Student: An exposed leucine in a loop of the target, a DUF1987 domain-containing protein from Bacteroidota, sits among charged neighbours. How does our nanobody meet it?

Target: MMESLHIEATDDTPKISFNPQNGMMEISSRSLPENAGAFYDKVNNWFKVYLNHAHEKTTVKFHFDYISTSSAKQLIQLFNSLNQLAKSKKVDILWCYDQGDSDMLQTGQRLQKLSEVEFQYQEI

Starting nanobody: QVQLVESGGGLVQAGGSLRLSCAASGSISSIILMGWYRQAPGKQRELVAAIFPSGRTLYADSVKGRFTISRDNAKNTVYLQMNSLKPGDTAVYYCNLRKDSGELIKKYWGQGTQVTVSS

Computed backbone of the complex, before any changes:
């Protein structure tokens, strides 16, 4: 049985809560790590293994109050994994943004263009 | 390199106000965040307030409604207006700056300014 991935949020890095048993995945708070590759390697590598043990439905919820350009580039790898998963399993992507945060909504819209899975948007 | 100079700390009675300033100089292009942290004796340093280039702000729950962060982009200076001060606000307050230097985000810290709130 594949283990969950849990990373506590810091001032610079998001909370990661990936549960392979129910397919509920969450990335939240803010992402401006000094080295985005170093932080997101663990996240992306975990998800590549998950593809072999994926739940019948995977839901990935994003809720950022800030995301750096280098972090957004790292999420492209995650979207590639989700595109692959969507060929055989159900995948939902939920992009949440705080009320009035038009910049974060626009960020989600830009990132959706790099994903084959359409985002669902939710104002919080 | 980046230099951060804090000012405005001091001793104040509970219920009083102070205004902290932090001026940034040096290689200050591409600032993506400026803010204030504080550290009380025996405690970990904690975020107090931060401001993004867009003007969007973040506050610790313990200071919401009492503290206000603002930024003067022309002077690369951030301010922390601290109202209704409590003894629990006593700490060294540190200015923090984050900048994008390409592939990395670098963090810079000031030397700190003492805020003491007496009952």
């Amino acid at each position: 049985m594949m283990e969950s991935l849990h990373i506590e949020a810091t001032d610079d890095t998001p909370k990661i809560s990936f549960n392979p048993q129910n397919g509920m995945m969450e990335i939240s708070s803010r992402s401006l790590p000094e080295n985005a590759g170093a932080f997101y390697d663990k996240v992306n590598n975990w998800f590549k293994v998950y593809l072999n043990h994926a739940h019948e439905k995977t839901t990935v919820k994003f809720h950022f109050d800030y995301i750096s350009t280098s972090s957004a580039k790292q999420l492209i790898q995650l979207f590639n994994s989700l595109n692959q998963l969507a060929k055989s399993k159900k995948v939902d992507i939920l992009w949440c943004y705080d009320q009035g945060d038009s910049d974060m909504l626009q960020t989600g819209q830009r990132l959706q263009k790099l994903s084959e899975v359409e985002f669902q948007y939710q104002e919080i | 390199q980046v230099q951060l100079v804090e000012s405005g700390g001091g001793l104040v009675q509970a219920g009083g106000s102070l205004r902290l300033s932090c001026a940034a100089s040096g290689s200050i292009s591409s600032i993506i965040l400026m803010g204030w942290y504080r550290q009380a004796p025996g405690k970990q340093r904690e975020l107090v307030a931060a401001i993004f280039p867009s003007g969007r702000t973040l506050y610790a729950d313990s200071v919401k409604g009492r503290f206000t962060i603002s930024r003067d982009n022309a002077k690369n200076t951030v301010y922390l207006q601290m109202n209704s001060l409590k003894p629990g606000d006593t700490a060294v307050y540190y200015c923090n700056l984050r900048k994008d230097s390409g592939e990395l985000i670098k963090k810079y810290w000031g030397q700190g300014t003492q805020v003491t709130v007496s009952s």

Tutor: Numbering runs sequentially along each chain, not by an antibody scheme. That leucine is target Leu32, touched by binder Ile32 and Leu33 in CDR1 and Ile105 in CDR3. Nearby, CDR2 faces target Asp65 and Tyr66. All structures and binding changes here are computed, with no measurement to confirm them.

Student: Does R56D/R98A/L104D/K106D weaken or strengthen the association?

Tutor: It is predicted to weaken it, leaving no reliable pose. Binder Arg56 and Arg98 start with salt bridges to target Asp101 and Asp12. Removing both while adding acids probably suits this acidic surface poorly, though no single mutation can be blamed.

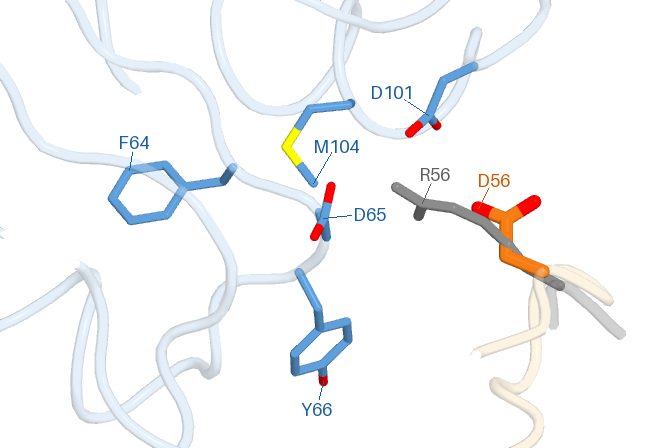
R56D near target Asp65 and Asp101, with the old side chain gray, the new one orange and target residues blue. Throughout, dashed lines are the polar contacts of just the one model drawn; the text goes by what most predictions agree on, which may be fewer bonds.

Student: Does F52W/R56W/L58I/L104H cost us any binding?

Tutor: Yes, predicted binding drops, and the placement becomes uncertain. Binder Phe52, Leu58 and Leu104 originally rest against target Tyr66, Arg30 and Asn35. Tryptophan cannot reproduce binder Arg56's salt bridge, which is one possible cause.

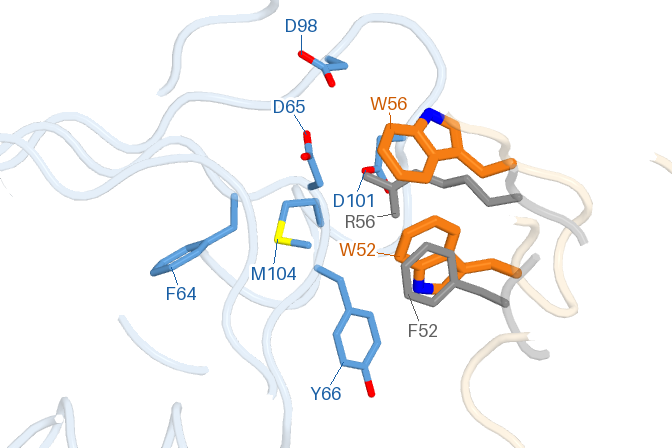
R56W and F52W beside target Asp65, Tyr66 and Asp101.

Student: What is the impact of R98L alone?

Tutor: Predicted binding strength decreases, with no dependable pose. This CDR3 arginine pairs with target Asp12, and leucine presumably lacks the reach and polar tip to engage that acid.

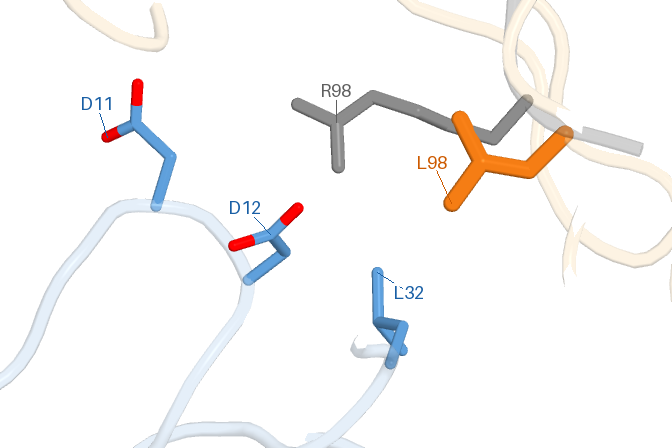
R98L with target Asp11, Asp12 and Leu32.

Student: Could R98A boost binding?

Tutor: No, it likely reduces it, and again the model cannot settle the complex. Alanine gives up the bridge to target Asp12 and leaves almost nothing to fill the space.

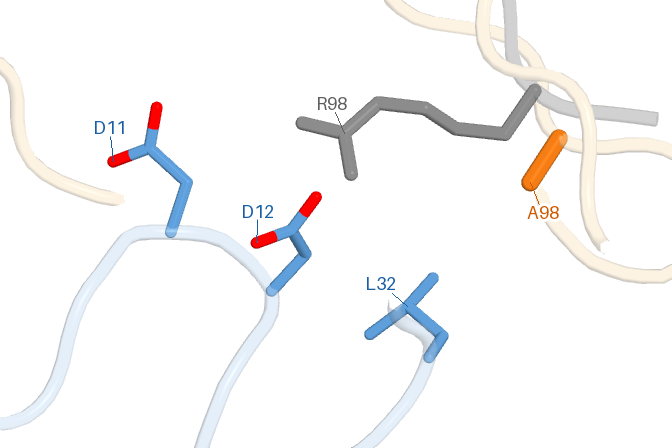
R98A near target Asp11, Asp12 and Leu32.

Student: Does L58Y make the binder stickier?

Tutor: No, it is modelled as about equally sticky. Tyrosine lies against target Arg30 as the CDR2 leucine does, and binder Arg56 adds packing on target Asp101. With no clear benefit, we keep leucine.

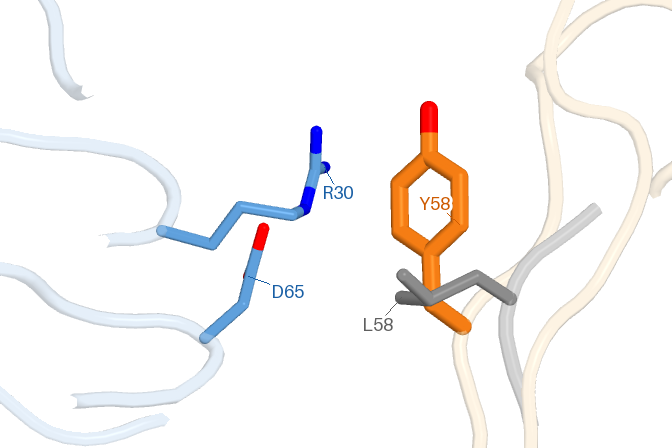
L58Y beside target Arg30 and Asp65.

Student: Is I32T/R56K/L104E/I105R tolerated without loss of affinity?

Tutor: No, predicted affinity falls and no convincing pose emerges. Both binder isoleucines cover target Leu32, so polar replacements may spoil that hydrophobic contact. Glutamate also arrives near target Glu34, but these effects cannot be separated.

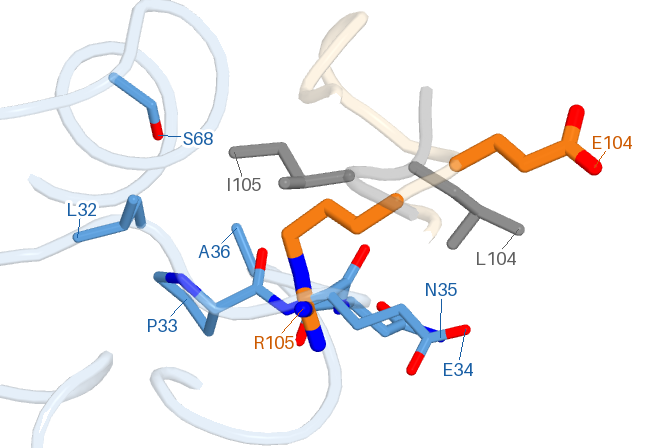
I105R and L104E laid onto the earlier design's pose, near target Leu32, Pro33, Glu34 and Asn35.

Student: Does L58F/L104I strengthen or weaken the association?

Tutor: Neither, by prediction. Phenylalanine keeps the contact with target Arg30, while isoleucine leaves target Asn35 and only grazes Glu34. Binder Arg56 shifts its packing from target Asp65 to Asp101. The starting sequence remains the working design.

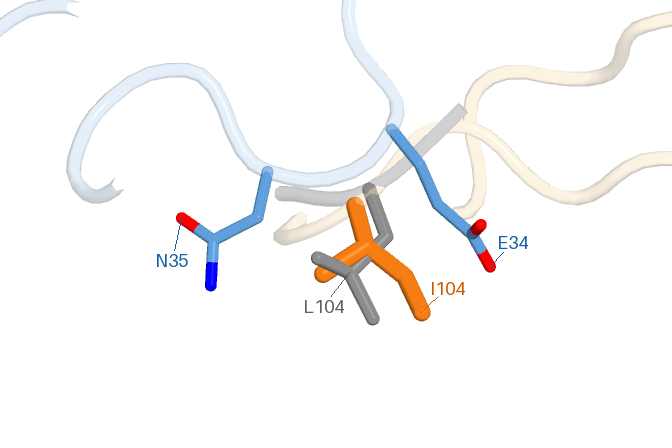
L104I near target Glu34 and Asn35.

Student: Does I105V cost us anything?

Tutor: No, it gains predicted binding and becomes the working design. Like isoleucine, valine sits against target Leu32, Pro33 and Glu34, with a backbone-to-backbone hydrogen bond to Glu34. The unchanged contacts don't explain the gain.

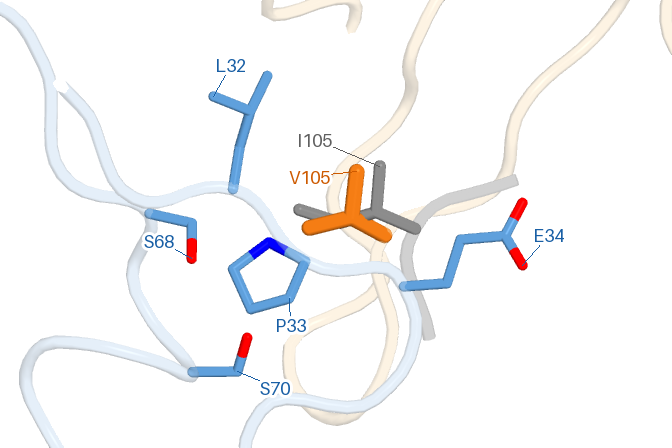
I105V against target Leu32, Pro33 and Glu34.

Student: How does S54H/L104F affect binding strength?

Tutor: Computed strength increases, so both mutations carry forward. In CDR2, serine scarcely reaches target Asp103, whereas the longer histidine packs against it and forms a hydrogen bond. Phenylalanine trades target Asn35 for glancing contact with Glu34 and Ser70, and binder Leu33 loosens from target Leu32. Histidine is the plausible contributor, but this round doesn't isolate it.

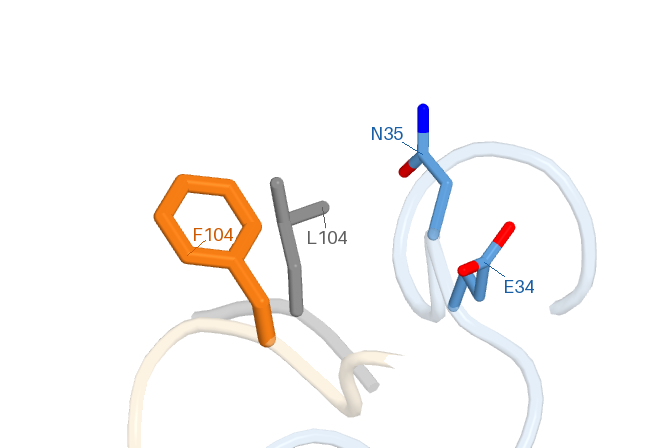
L104F beside target Glu34 and Asn35.

Student: Could R98Y boost binding?

Tutor: Yes, it likely does, and it joins the working design. Tyrosine surrenders the salt bridge but packs against both target Asp12 and Leu32. Given leucine and alanine earlier, I infer that a long side chain with a polar end matters more than charge. Elsewhere, binder Arg56 regains its hydrogen bond to target Asp65's backbone, while binder Ile32 and Leu58 ease away from target Leu32 and Arg30.

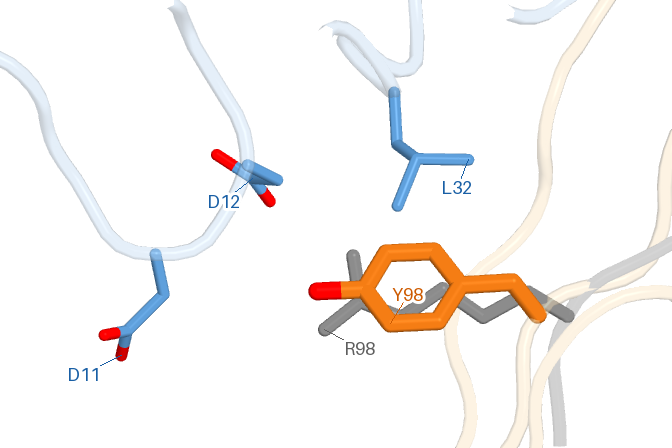
R98Y with target Asp11, Asp12 and Leu32.

Student: Does I32M/L58H/D100Q/E103V make it stickier?

Tutor: No, less sticky in the model. Methionine extends binder Ile32's contact with target Tyr66 to Leu32 and Ser68, while histidine and valine make only faint contacts. Binder Asp100 in CDR3 hydrogen-bonds to target Thr69, including its backbone, and glutamine loses those bonds, perhaps outweighing the extra packing.

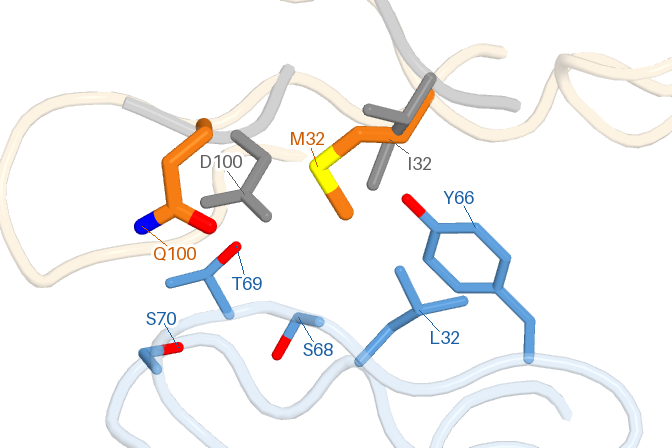
I32M and D100Q near target Leu32, Tyr66, Ser68 and Thr69.

Student: Is Y98D/G102H tolerated?

Tutor: No, predicted affinity falls sharply. Aspartate still touches target Leu32 but loses Asp12, whose like charge probably repels it. Histidine merely brushes target Thr69, Ser70 and Lys73, as glycine does. Position 98 is the likelier cause, although losing glycine's flexibility may contribute.

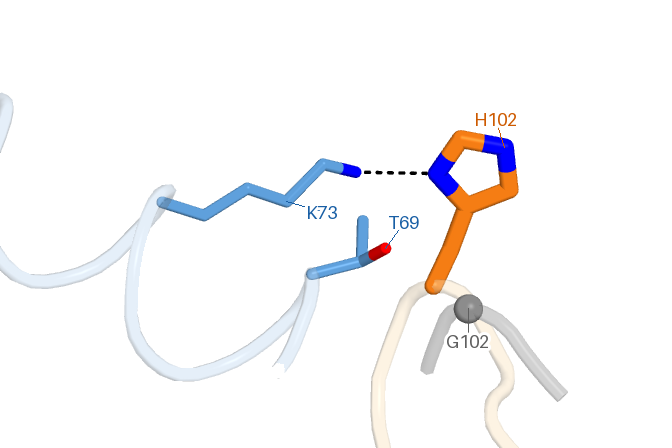
G102H near target Thr69 and Lys73.

Student: Does D100N weaken or strengthen the association?

Tutor: It weakens it in the prediction. Aspartate packs on target Ser68 and hydrogen-bonds to Thr69, but asparagine holds no lasting contact. New contacts elsewhere, including binder Arg45 with target Asp11, don't compensate. Thr69 lies at the start of a helix, where free backbone NH groups welcome a negative charge, which may explain why the neutral amide falls short.

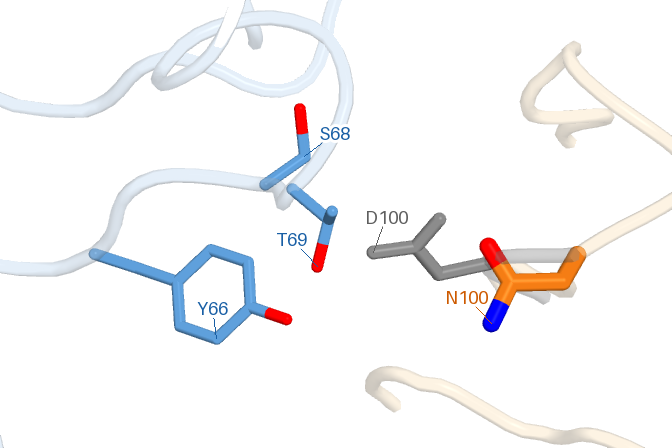
D100N beside target Tyr66, Ser68 and Thr69.

Student: Does H54D/R56D/Y98A/V105I cost us binding?

Tutor: Yes, the predicted loss is large, with no trustworthy pose. Binder His54 engages target Asp103, and binder Arg56 bridges target Asp98 and Asp101, so aspartates there probably meet repulsion. The other mutations remove the tyrosine's packing and undo the earlier valine gain.

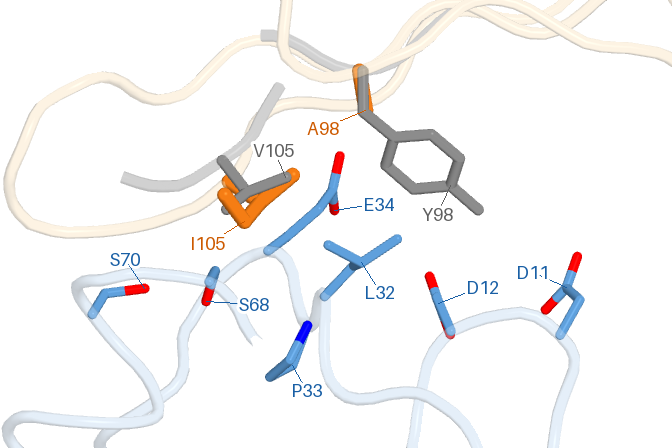
V105I and Y98A near target Asp12, Leu32, Pro33 and Glu34.

Student: What is the impact of L58H alone?

Tutor: Predicted binding is essentially unaffected, so leucine stays. It only skims target Arg30 and Asp65, and histidine makes no persistent contact. Binder Tyr37 gains a hydrogen bond to target Arg30 as binder Lys107 loses one to target Glu34. Position 58 appears peripheral.

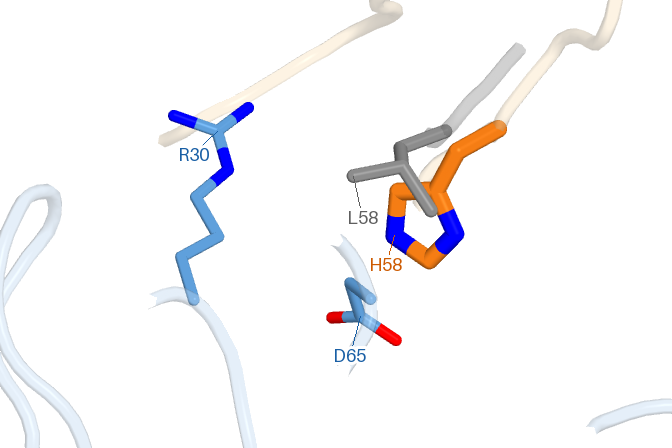
L58H near target Arg30 and Asp65.

Student: Could L33W/L58K boost binding?

Tutor: No, it likely reduces it. Where binder Leu33 just grazes target Leu32, tryptophan spreads over Arg30, Leu32 and Tyr66. Lysine leans on target Asp65, and binder Arg56 loses its backbone hydrogen bond there. The added bulk may displace a more useful interaction.

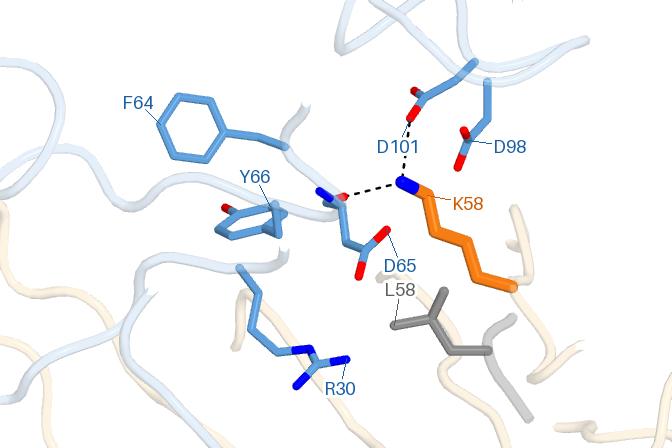
L58K among target Arg30, Asp65 and Tyr66.

Student: Does L33F/G102Q make it stickier?

Tutor: No, it is computed to be less sticky. Phenylalanine adds packing on target Arg30 and Leu32, and glutamine turns glycine's faint contact with target Lys73 into a hydrogen bond. Those gains don't explain the decline. An aromatic at binder position 33 may crowd the site, or the CDR3 loop may need its glycine.

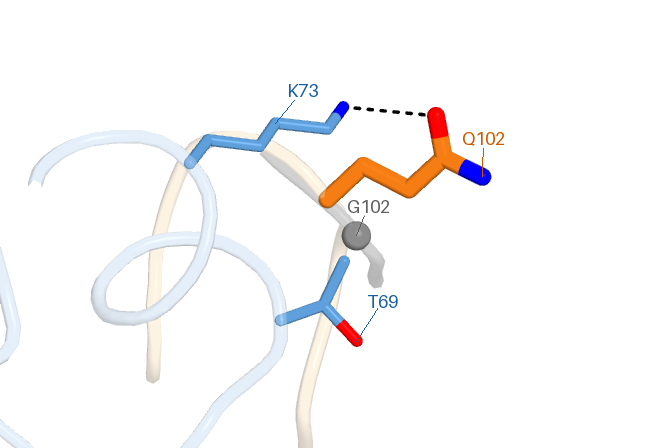
G102Q beside target Thr69 and Lys73.

Student: Is L33Q/F52W/R56K/E103D tolerated without loss of affinity?

Tutor: Yes, and predicted affinity even improves, so all are kept. Glutamine settles against target Leu32, and tryptophan covers target Arg30 as well as Tyr66. Lysine retains the Asp65 backbone bond and Asp101 salt bridge on the target, though not the bridge to Asp98. Binder Glu103 hardly touches target Ser70, but its replacement pairs with target Lys73. Framework Tyr37 and Arg45 also engage target Arg30 and Asp11. No mutation earns sole credit, and F52W and R56K both appear in earlier losing combinations, so companions matter.

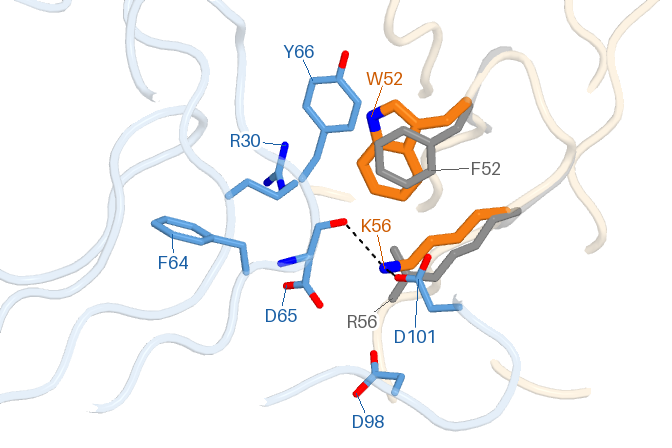
R56K and F52W with target Arg30, Asp65, Tyr66 and Asp101.

Student: Which design comes out best overall?

Tutor: This one, carrying L33Q/F52W/S54H/R56K/R98Y/E103D/L104F/I105V. It is predicted to bind far better than the start, with moderate confidence in the modelled interface.

Final nanobody: QVQLVESGGGLVQAGGSLRLSCAASGSISSIIQMGWYRQAPGKQRELVAAIWPHGKTLYADSVKGRFTISRDNAKNTVYLQMNSLKPGDTAVYYCNLYKDSGDFVKKYWGQGTQVTVSS

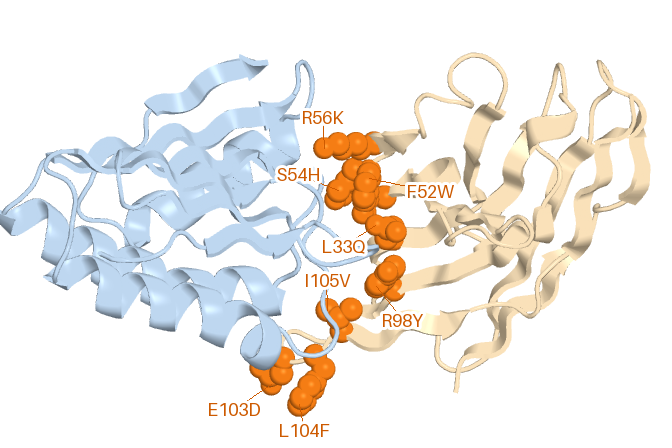
The whole final complex, with the target pale blue, the binder pale orange and side chains that differ from the start as orange spheres.

Student: What does this target want from a binder?

Tutor: The predictions favor complementary charge around a compact packing core. The best-isolated preferences are in CDR3: tyrosine at binder position 98 across target Asp12 and Leu32, aspartate at 100 against target Thr69, and valine at 105, whose backbone pairs with target Glu34.

With less certainty, they favor histidine at binder position 54 and a positive residue at 56 facing the target's aspartates, an aromatic at 52 over target Tyr66 and Arg30, and aspartate at 103 toward target Lys73. Binder Arg45 and Lys107 supply further positive charge opposite target Asp11 and Asp12, while binder position 58 accepts several side chains.

On the binder, the predictions argue against leucine or alanine at 98 and a neutral amide at 100. Judging only from combinations, they also disfavor acids at 54, 56 or 98, aromatics at 33, and replacing Gly102.